# Mutating a minibinder against a bacterial M23 metallopeptidase

The target is a bacterial M23 family metallopeptidase, or possibly one domain of it: QLHTGQDIANSCGSPIYAAHAGTVIYAGWYSDLGNYIQIREDDGTVTGYGHIIDGGILVSIGQHVGPGQNIAKIGSTGGSTGCHLHFQVWVNGSLTDPVPFMRDRGVTLGS

The starting binder is: SRTFLERAAENGDYGNAFIYLTMIAIYLEQGRDDEAERVFERYVEILEREGNEELLREFRREYERMR

Backbone model:
């Protein structure tokens, strides 16, 4: 499986918060990501939020959101084996693995 | 002795903080300091509301280190 984002374990139903300000450009089912949201800002950064619980998308395509806004609830839909958020980020159109990106900036994953 | 990111892998609150730090780093690299600060301040508000004092200190420390 391609390393396409970061998984954040949490209880099903827990709030998912928008990571940045932007416009919702996707809200609905998306393959193995299950219930899925994408938020795009004007300068090309896009975030994705996968495996949302059924009925847990709280925003609509075209809606403007701010950082910290509750946009969804954690689930296990699609190709997920447990309740977690699958978080993705695109920087200038390139899907960026947050772990090495942040490691290079001094925020380290262990093991 | 666990790193911030090691704790993020095991703790959803640290995982959420990692998402916000990622966005902050992206904005700082793009020279978008105001956007980075806005993201930082929003998550500080969440952490203050939740009373997560240790994570708040670590989140502030990582922000100051990056900027």
């Amino acid at each position: 499986q391609l390393h396409t984002g970061q998984d954040i374990a949490n209880s099903c139903g827990s709030p998912i918060y928008a990571a940045h300000a932007g416009t919702v450009i996707y809200a609905g089912w998306y393959s193995d990501l299950g219930n899925y949201i994408q938020i795009r800002e004007d300068d090309g950064t896009v975030t994705g939020y996968g495996h949302i619980i059924d009925g847990g998308i709280l925003v609509s395509i075209g809606q403007h959101v701010g950082p910290g806004q509750n946009i969804a609830k954690i689930g296990s839909t699609g190709g997920s084996t447990g309740c977690h958020l699958h978080f993705q980020v695109w920087v200038n159109g390139s899907l960026t693995d947050p772990v090495p990106f942040m490691r290079d900036r001094g925020v380290t994953l262990g093991s | 002795s666990r790193t911030f990111l090691e704790r993020a892998a095991e703790n959803g609150d640290y995982g959420n903080a990692f998402i916000y730090l990622t966005m902050i780093a992206i904005y700082l690299e793009q020279g978008r300091d105001d956007e980075a600060e806005r993201v930082f301040e929003r998550y500080v508000e969440i952490l203050e509301r939740e009373g997560n004092e240790e994570l708040l200190r670590e989140f502030r420390r990582e922000y100051e280190r990056m900027r």

All structures and binding outcomes described here are computed predictions, not laboratory measurements.

## Helix 4 and the target's C-terminal loop

The first trial is E62K, in the binder's helix 4, where Glu62 only grazes the target's Gly106 and Val107. The mutation is predicted to be advantageous, and it enters the working design. Lys62 rests against Val107, perhaps helped by its longer hydrocarbon stem. Contacts also shift farther away: the binder's Asn16 gains hydrogen bonds to the target backbone at Pro15 and Tyr17, and its Phe4 replaces Leu5 against target Leu109.

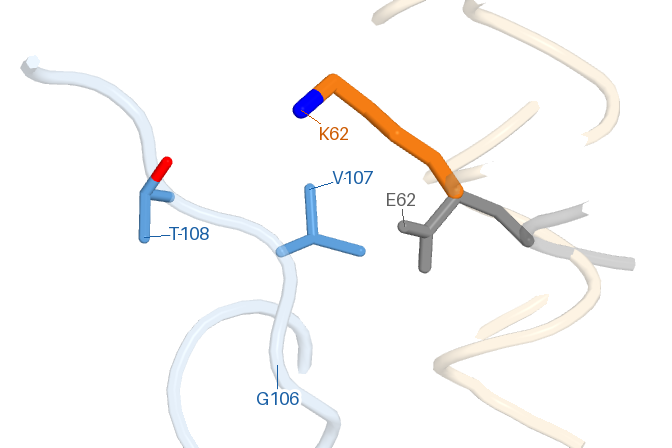
E62K beside target Gly106, Val107 and Thr108, with the old side chain in gray, the new one in orange and target residues in blue. The close-ups each come from a single predicted structure, whose polar contacts are dashed; a bond that most other predictions lack is treated as absent in the text.

## Along helix 2

A25L enlarges the binder's Ala25, which touches target Phe101. This is predicted to be tolerated, with no real gain, so alanine stays. Leucine reaches the target's Met102 and Arg105 as well as Phe101. There seems to be room for it, but touching more residues does not necessarily improve a design.

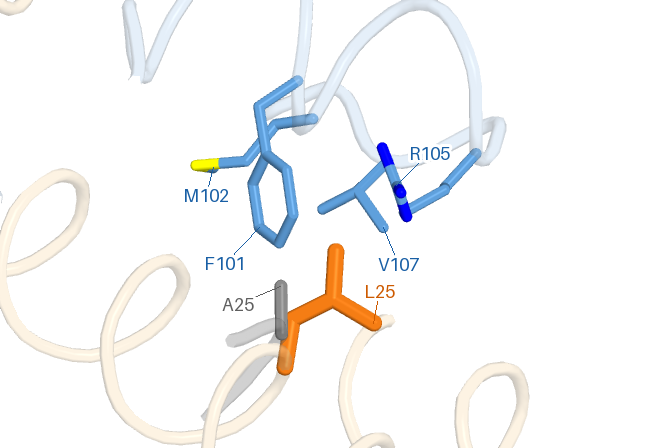
A25L with target Phe101, Met102 and Arg105.

One turn along, E29L replaces a glutamate that lies against target Phe101 and forms a salt bridge with target Arg105. The predicted effect is neutral, and Glu29 is kept. Leucine settles against the target's Thr96, Pro98 and Phe101, so nonpolar packing may roughly repay the lost charge pair.

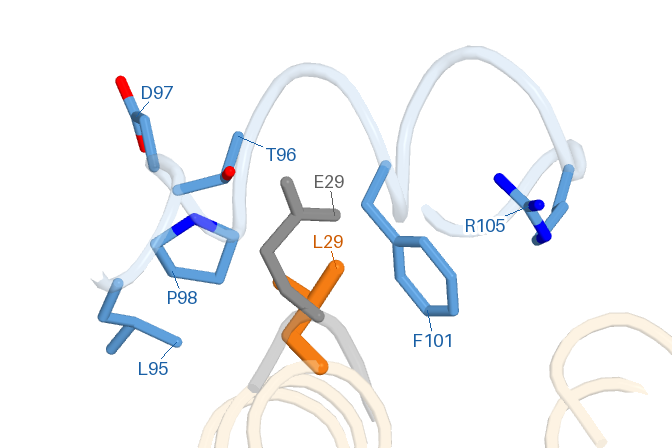
E29L with target Thr96, Pro98, Phe101 and Arg105.

Y20F removes the hydroxyl from the binder's Tyr20, which covers target Tyr17, Ala18 and Ala19 and hydrogen bonds to the backbone of target Ala18 and Gly68. The mutation is predicted to be strongly advantageous and joins E62K in the working design. Phe20 keeps the ring's packing without those hydrogen bonds, while the binder's Leu5 and Phe18 reach target Val99, and Leu5 forms a backbone hydrogen bond with target Leu109. Burying a hydroxyl means stripping away its water, and the bonds it made here may not have covered that cost.

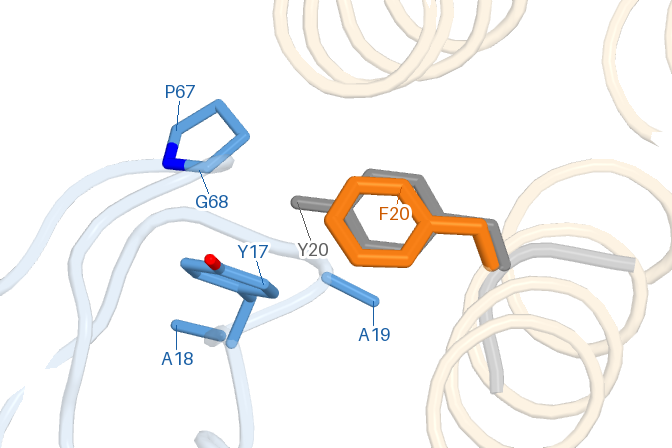
Y20F with target Tyr17, Ala18, Ala19 and Gly68.

## Around the target's Thr108 and Leu109

K62R exchanges one positive side chain for another at the binder's Lys62, which now hydrogen bonds to the backbone of target Thr108. The swap is predicted to be damaging, and lysine stays. Arginine makes the same bond, but the backbone link from binder Leu5 to target Leu109 disappears. Positive charge alone is apparently not enough, and the broader arginine tip may sit less well beside this loop.

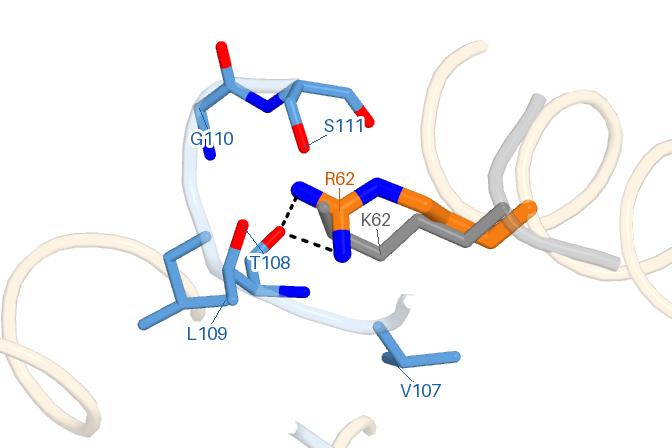
K62R beside the target loop from Val107 to Ser111.

In helix 1, L5V shortens the binder's Leu5, which touches target Val99 and Leu109 besides making that backbone link. This is predicted to be damaging and is not kept. Valine still meets Leu109 but loses both Val99 and the hydrogen bond, suggesting that leucine's reach helps hold the main chain in place.

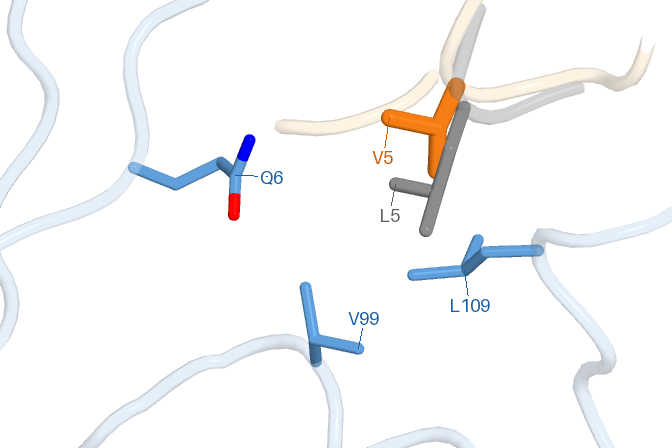
L5V with target Gln6, Val99 and Leu109.

## Where helices 2 and 3 meet the target

M23A trims the binder's Met23, which lies across target Ala19, His20 and Thr45. The prediction is that this is damaging, so methionine remains. Alanine keeps Ala19 and His20 but falls short of Thr45, and the binder's nearby Tyr27 loses its hold on target Glu41. A methyl group probably leaves this spot underfilled.

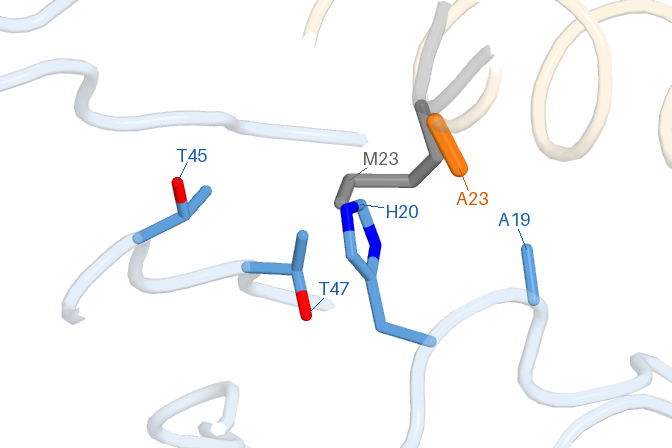
M23A with target Ala19, His20, Thr45 and Thr47.

In helix 3, I46F puts an aromatic ring in place of the binder's Ile46, which sits against target Tyr17 and Gly68. It is predicted to be severely damaging and is dropped. Phenylalanine touches only Tyr17, and the hydrogen bond from binder Glu50 to that tyrosine is lost. The rigid ring may be too bulky for a space that suits isoleucine.

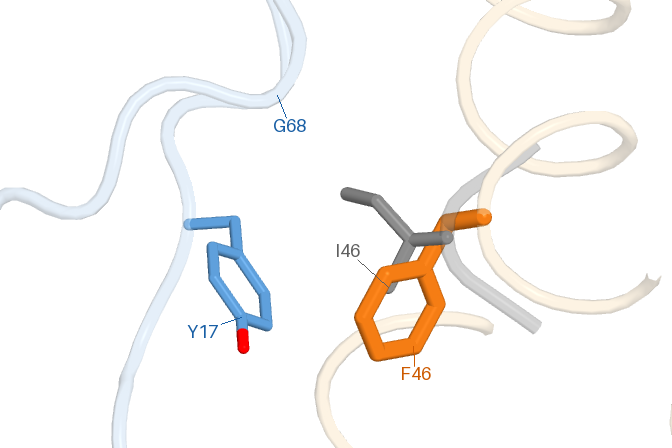
I46F with target Tyr17 and Gly68.

Y27K replaces the binder's Tyr27, which both leans on and hydrogen bonds to target Glu41. The predicted effect is damaging, and the working design keeps tyrosine. Lys27 forms salt bridges with target Glu41 and Asp43, but the binder's Arg32 loses its own bridge to Glu41 and its packing against Asp43. The lysine may simply compete for acids that already have a partner, while giving up the ring's contact.

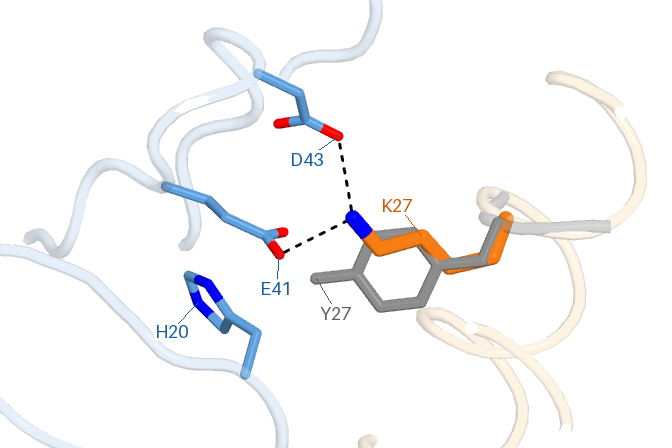
Y27K with target His20, Glu41 and Asp43.

The binder's Tyr43 only brushes target Tyr17, and Y43H gives it a smaller, more polar ring. This mutation is predicted to be damaging and is set aside. Histidine finds no lasting target contact, and in helix 1, Phe4 slips off target Leu109 while Leu5 loses target Val99 and its backbone bond. The local contacts do not explain the result, though Tyr43 might support the binder's own fold.

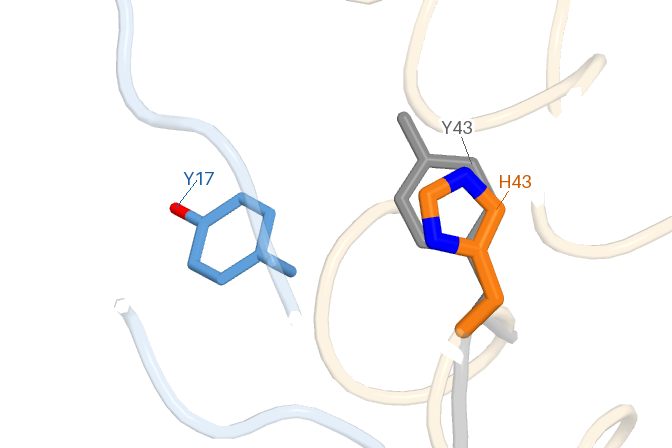
Y43H with target Tyr17.

I19A cuts back the binder's Ile19, a helix 2 residue in contact with target Ile8 and Phe87. It is predicted to be tolerated but no improvement, so isoleucine stays. Alanine still touches Phe87, and the binder's Phe20 and Ile26 pick up target Gly68 and Val89, respectively. Such adjustments may offset the contacts lost here and elsewhere.

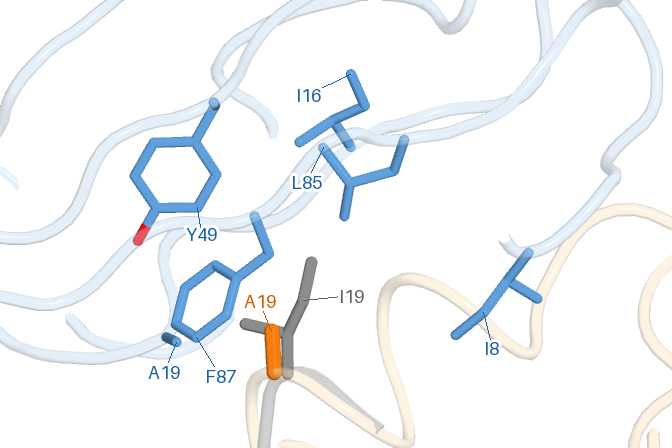
I19A with target Ile8, Tyr49, Leu85 and Phe87.

M23Q offers the patch of target Ala19, His20 and Thr45 a polar side chain about as long as the binder's Met23. The change is predicted to be severely damaging, and methionine is again retained. Like alanine, glutamine keeps Ala19 and His20 and misses Thr45; the binder's Val39 also parts from target Ala19. An amide tucked in without a hydrogen bond to the target plausibly costs more than the gap alanine leaves.

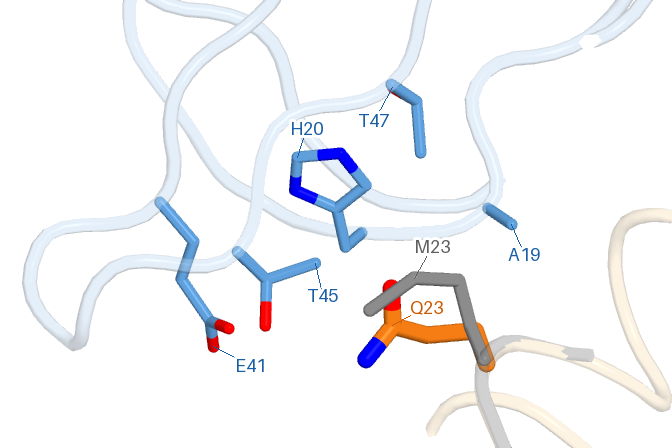
M23Q with target Ala19, His20, Glu41 and Thr45.

## Around the target's Leu109, Tyr17 and Phe87

F4Y adds a hydroxyl to the binder's Phe4, whose ring rests on target Leu109. The addition is predicted to be damaging and is not carried forward. Tyrosine hardly reaches Leu109, although the binder's Tyr14 now touches it. Binder Thr3 leaves target Gly110, and Leu5 loses target Val99 and its backbone bond, so the more polar ring appears to unseat the start of helix 1.

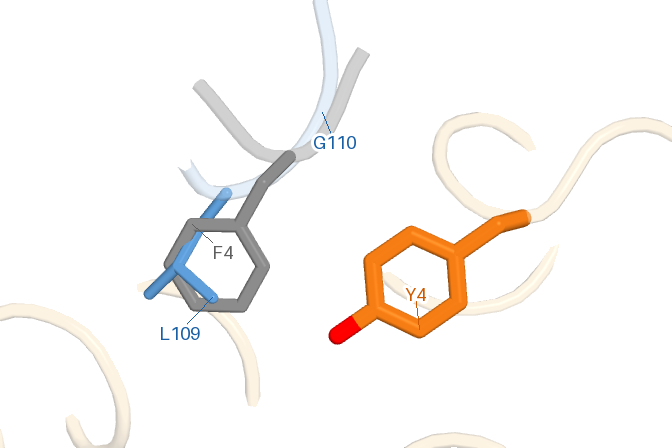
F4Y with target Leu109 and Gly110, the old binder overlaid on the new pose.

R49E reverses the charge of the binder's Arg49, which makes only glancing contact with target Tyr17. The reversal is predicted to be neutral, leaving the working design unchanged. Glutamate has no steady partner on the target, so this position is probably too peripheral for its charge to matter much.

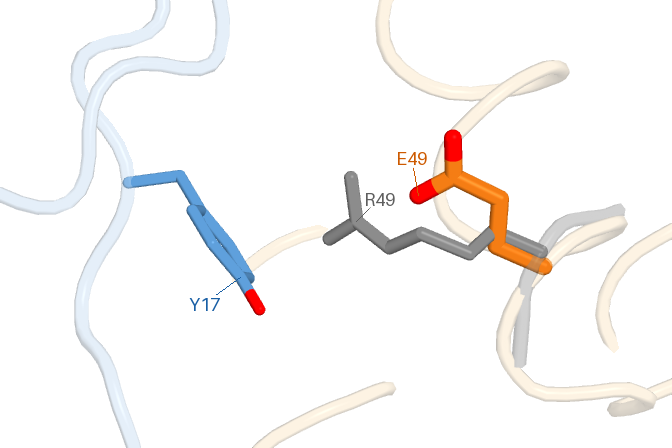
R49E with target Tyr17.

I19M places a longer, more flexible chain where the binder's Ile19 meets target Ile8 and Phe87. Methionine is predicted to be tolerated, without a gain, and is not adopted. It keeps Phe87 and trades Ile8 for the target's Tyr49 and Leu85. Together with I19A, this suggests a site that accepts nonpolar side chains of quite different sizes.

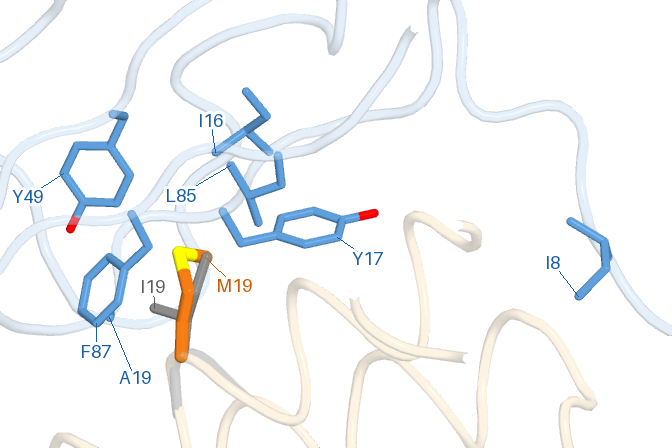
I19M with target Ile8, Tyr49, Leu85 and Phe87.

## Beside the target's helix

L5F enlarges the binder's Leu5, which spans target Val99 and Leu109 and bonds to the Leu109 backbone. The larger residue is predicted to be damaging, so leucine stays. Phenylalanine lies along target Val107, Thr108 and Leu109, and the binder's Lys62 loses its bond to Thr108. As with valine, both Val99 and the backbone link are lost, which points to leucine's shape mattering more than nonpolar bulk.

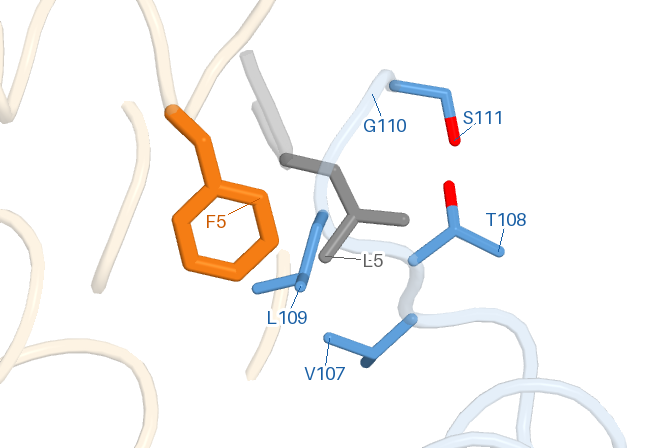
L5F beside target Val107 through Ser111, the old binder overlaid on the new pose.

I26V takes a carbon from the binder's Ile26, which contacts target Val91 and Phe101. This is predicted to be tolerated, with little change either way, and Ile26 remains. Valine keeps Phe101 and lets go of Val91, a contact that seems to contribute little.

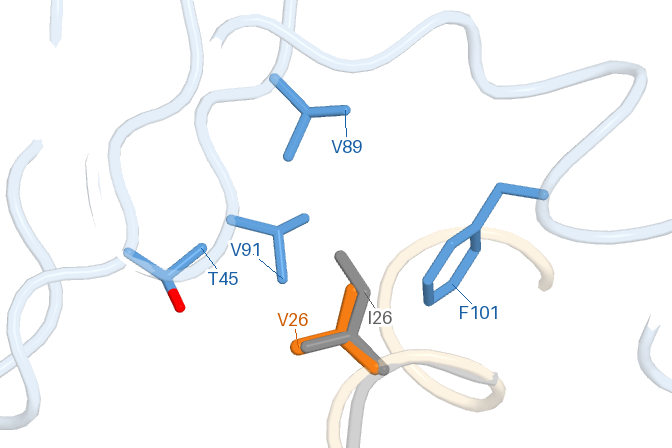
I26V with target Val89, Val91 and Phe101.

## What the target wants from a binder

The best design overall is Y20F/E62K, a combination predicted to be strongly advantageous over the start, with a confidently modelled interface. Its sequence is: SRTFLERAAENGDYGNAFIFLTMIAIYLEQGRDDEAERVFERYVEILEREGNEELLREFRRKYERMR

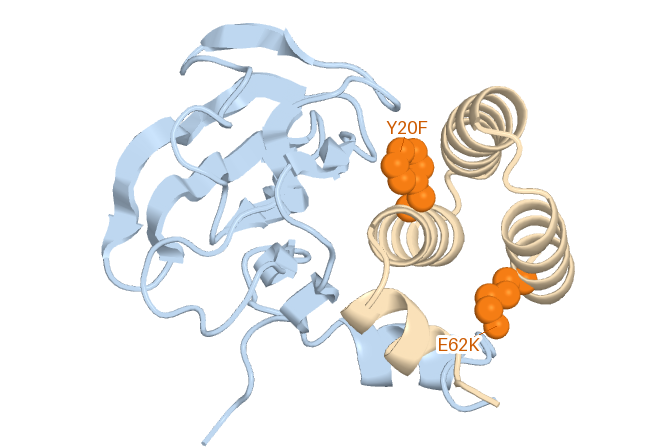
The whole final complex, with the target in pale blue, the binder in pale orange and the Y20F/E62K side chains as orange spheres.

The predictions favor a largely nonpolar face on the binder's helix 2. Position 20 does better with phenylalanine than tyrosine over target Tyr17, Ala18 and Ala19, and position 23 prefers a long, nonpolar methionine that reaches target Thr45. Helix 3 does best with isoleucine at 46, against target Tyr17 and Gly68, and tyrosine at 43. The target's C-terminal loop favors binder Phe4, Leu5 and Lys62, while its acidic Glu41 and Asp43 are served by binder Tyr27 and Arg32. Binder Phe18 and Thr22 also sit in the modelled interface but are untested.

Binder positions 19, 25, 26, 29 and 49 accept the substitutions tried, without predicted benefit. The predictions argue against a hydroxyl on the ring at 4 or 20, a short or polar residue at 23, phenylalanine at 46, a smaller or larger residue at 5, histidine at 43, lysine at 27 and arginine at 62. On this surface they favor a close nonpolar fit over simply adding hydrogen bonds or salt bridges.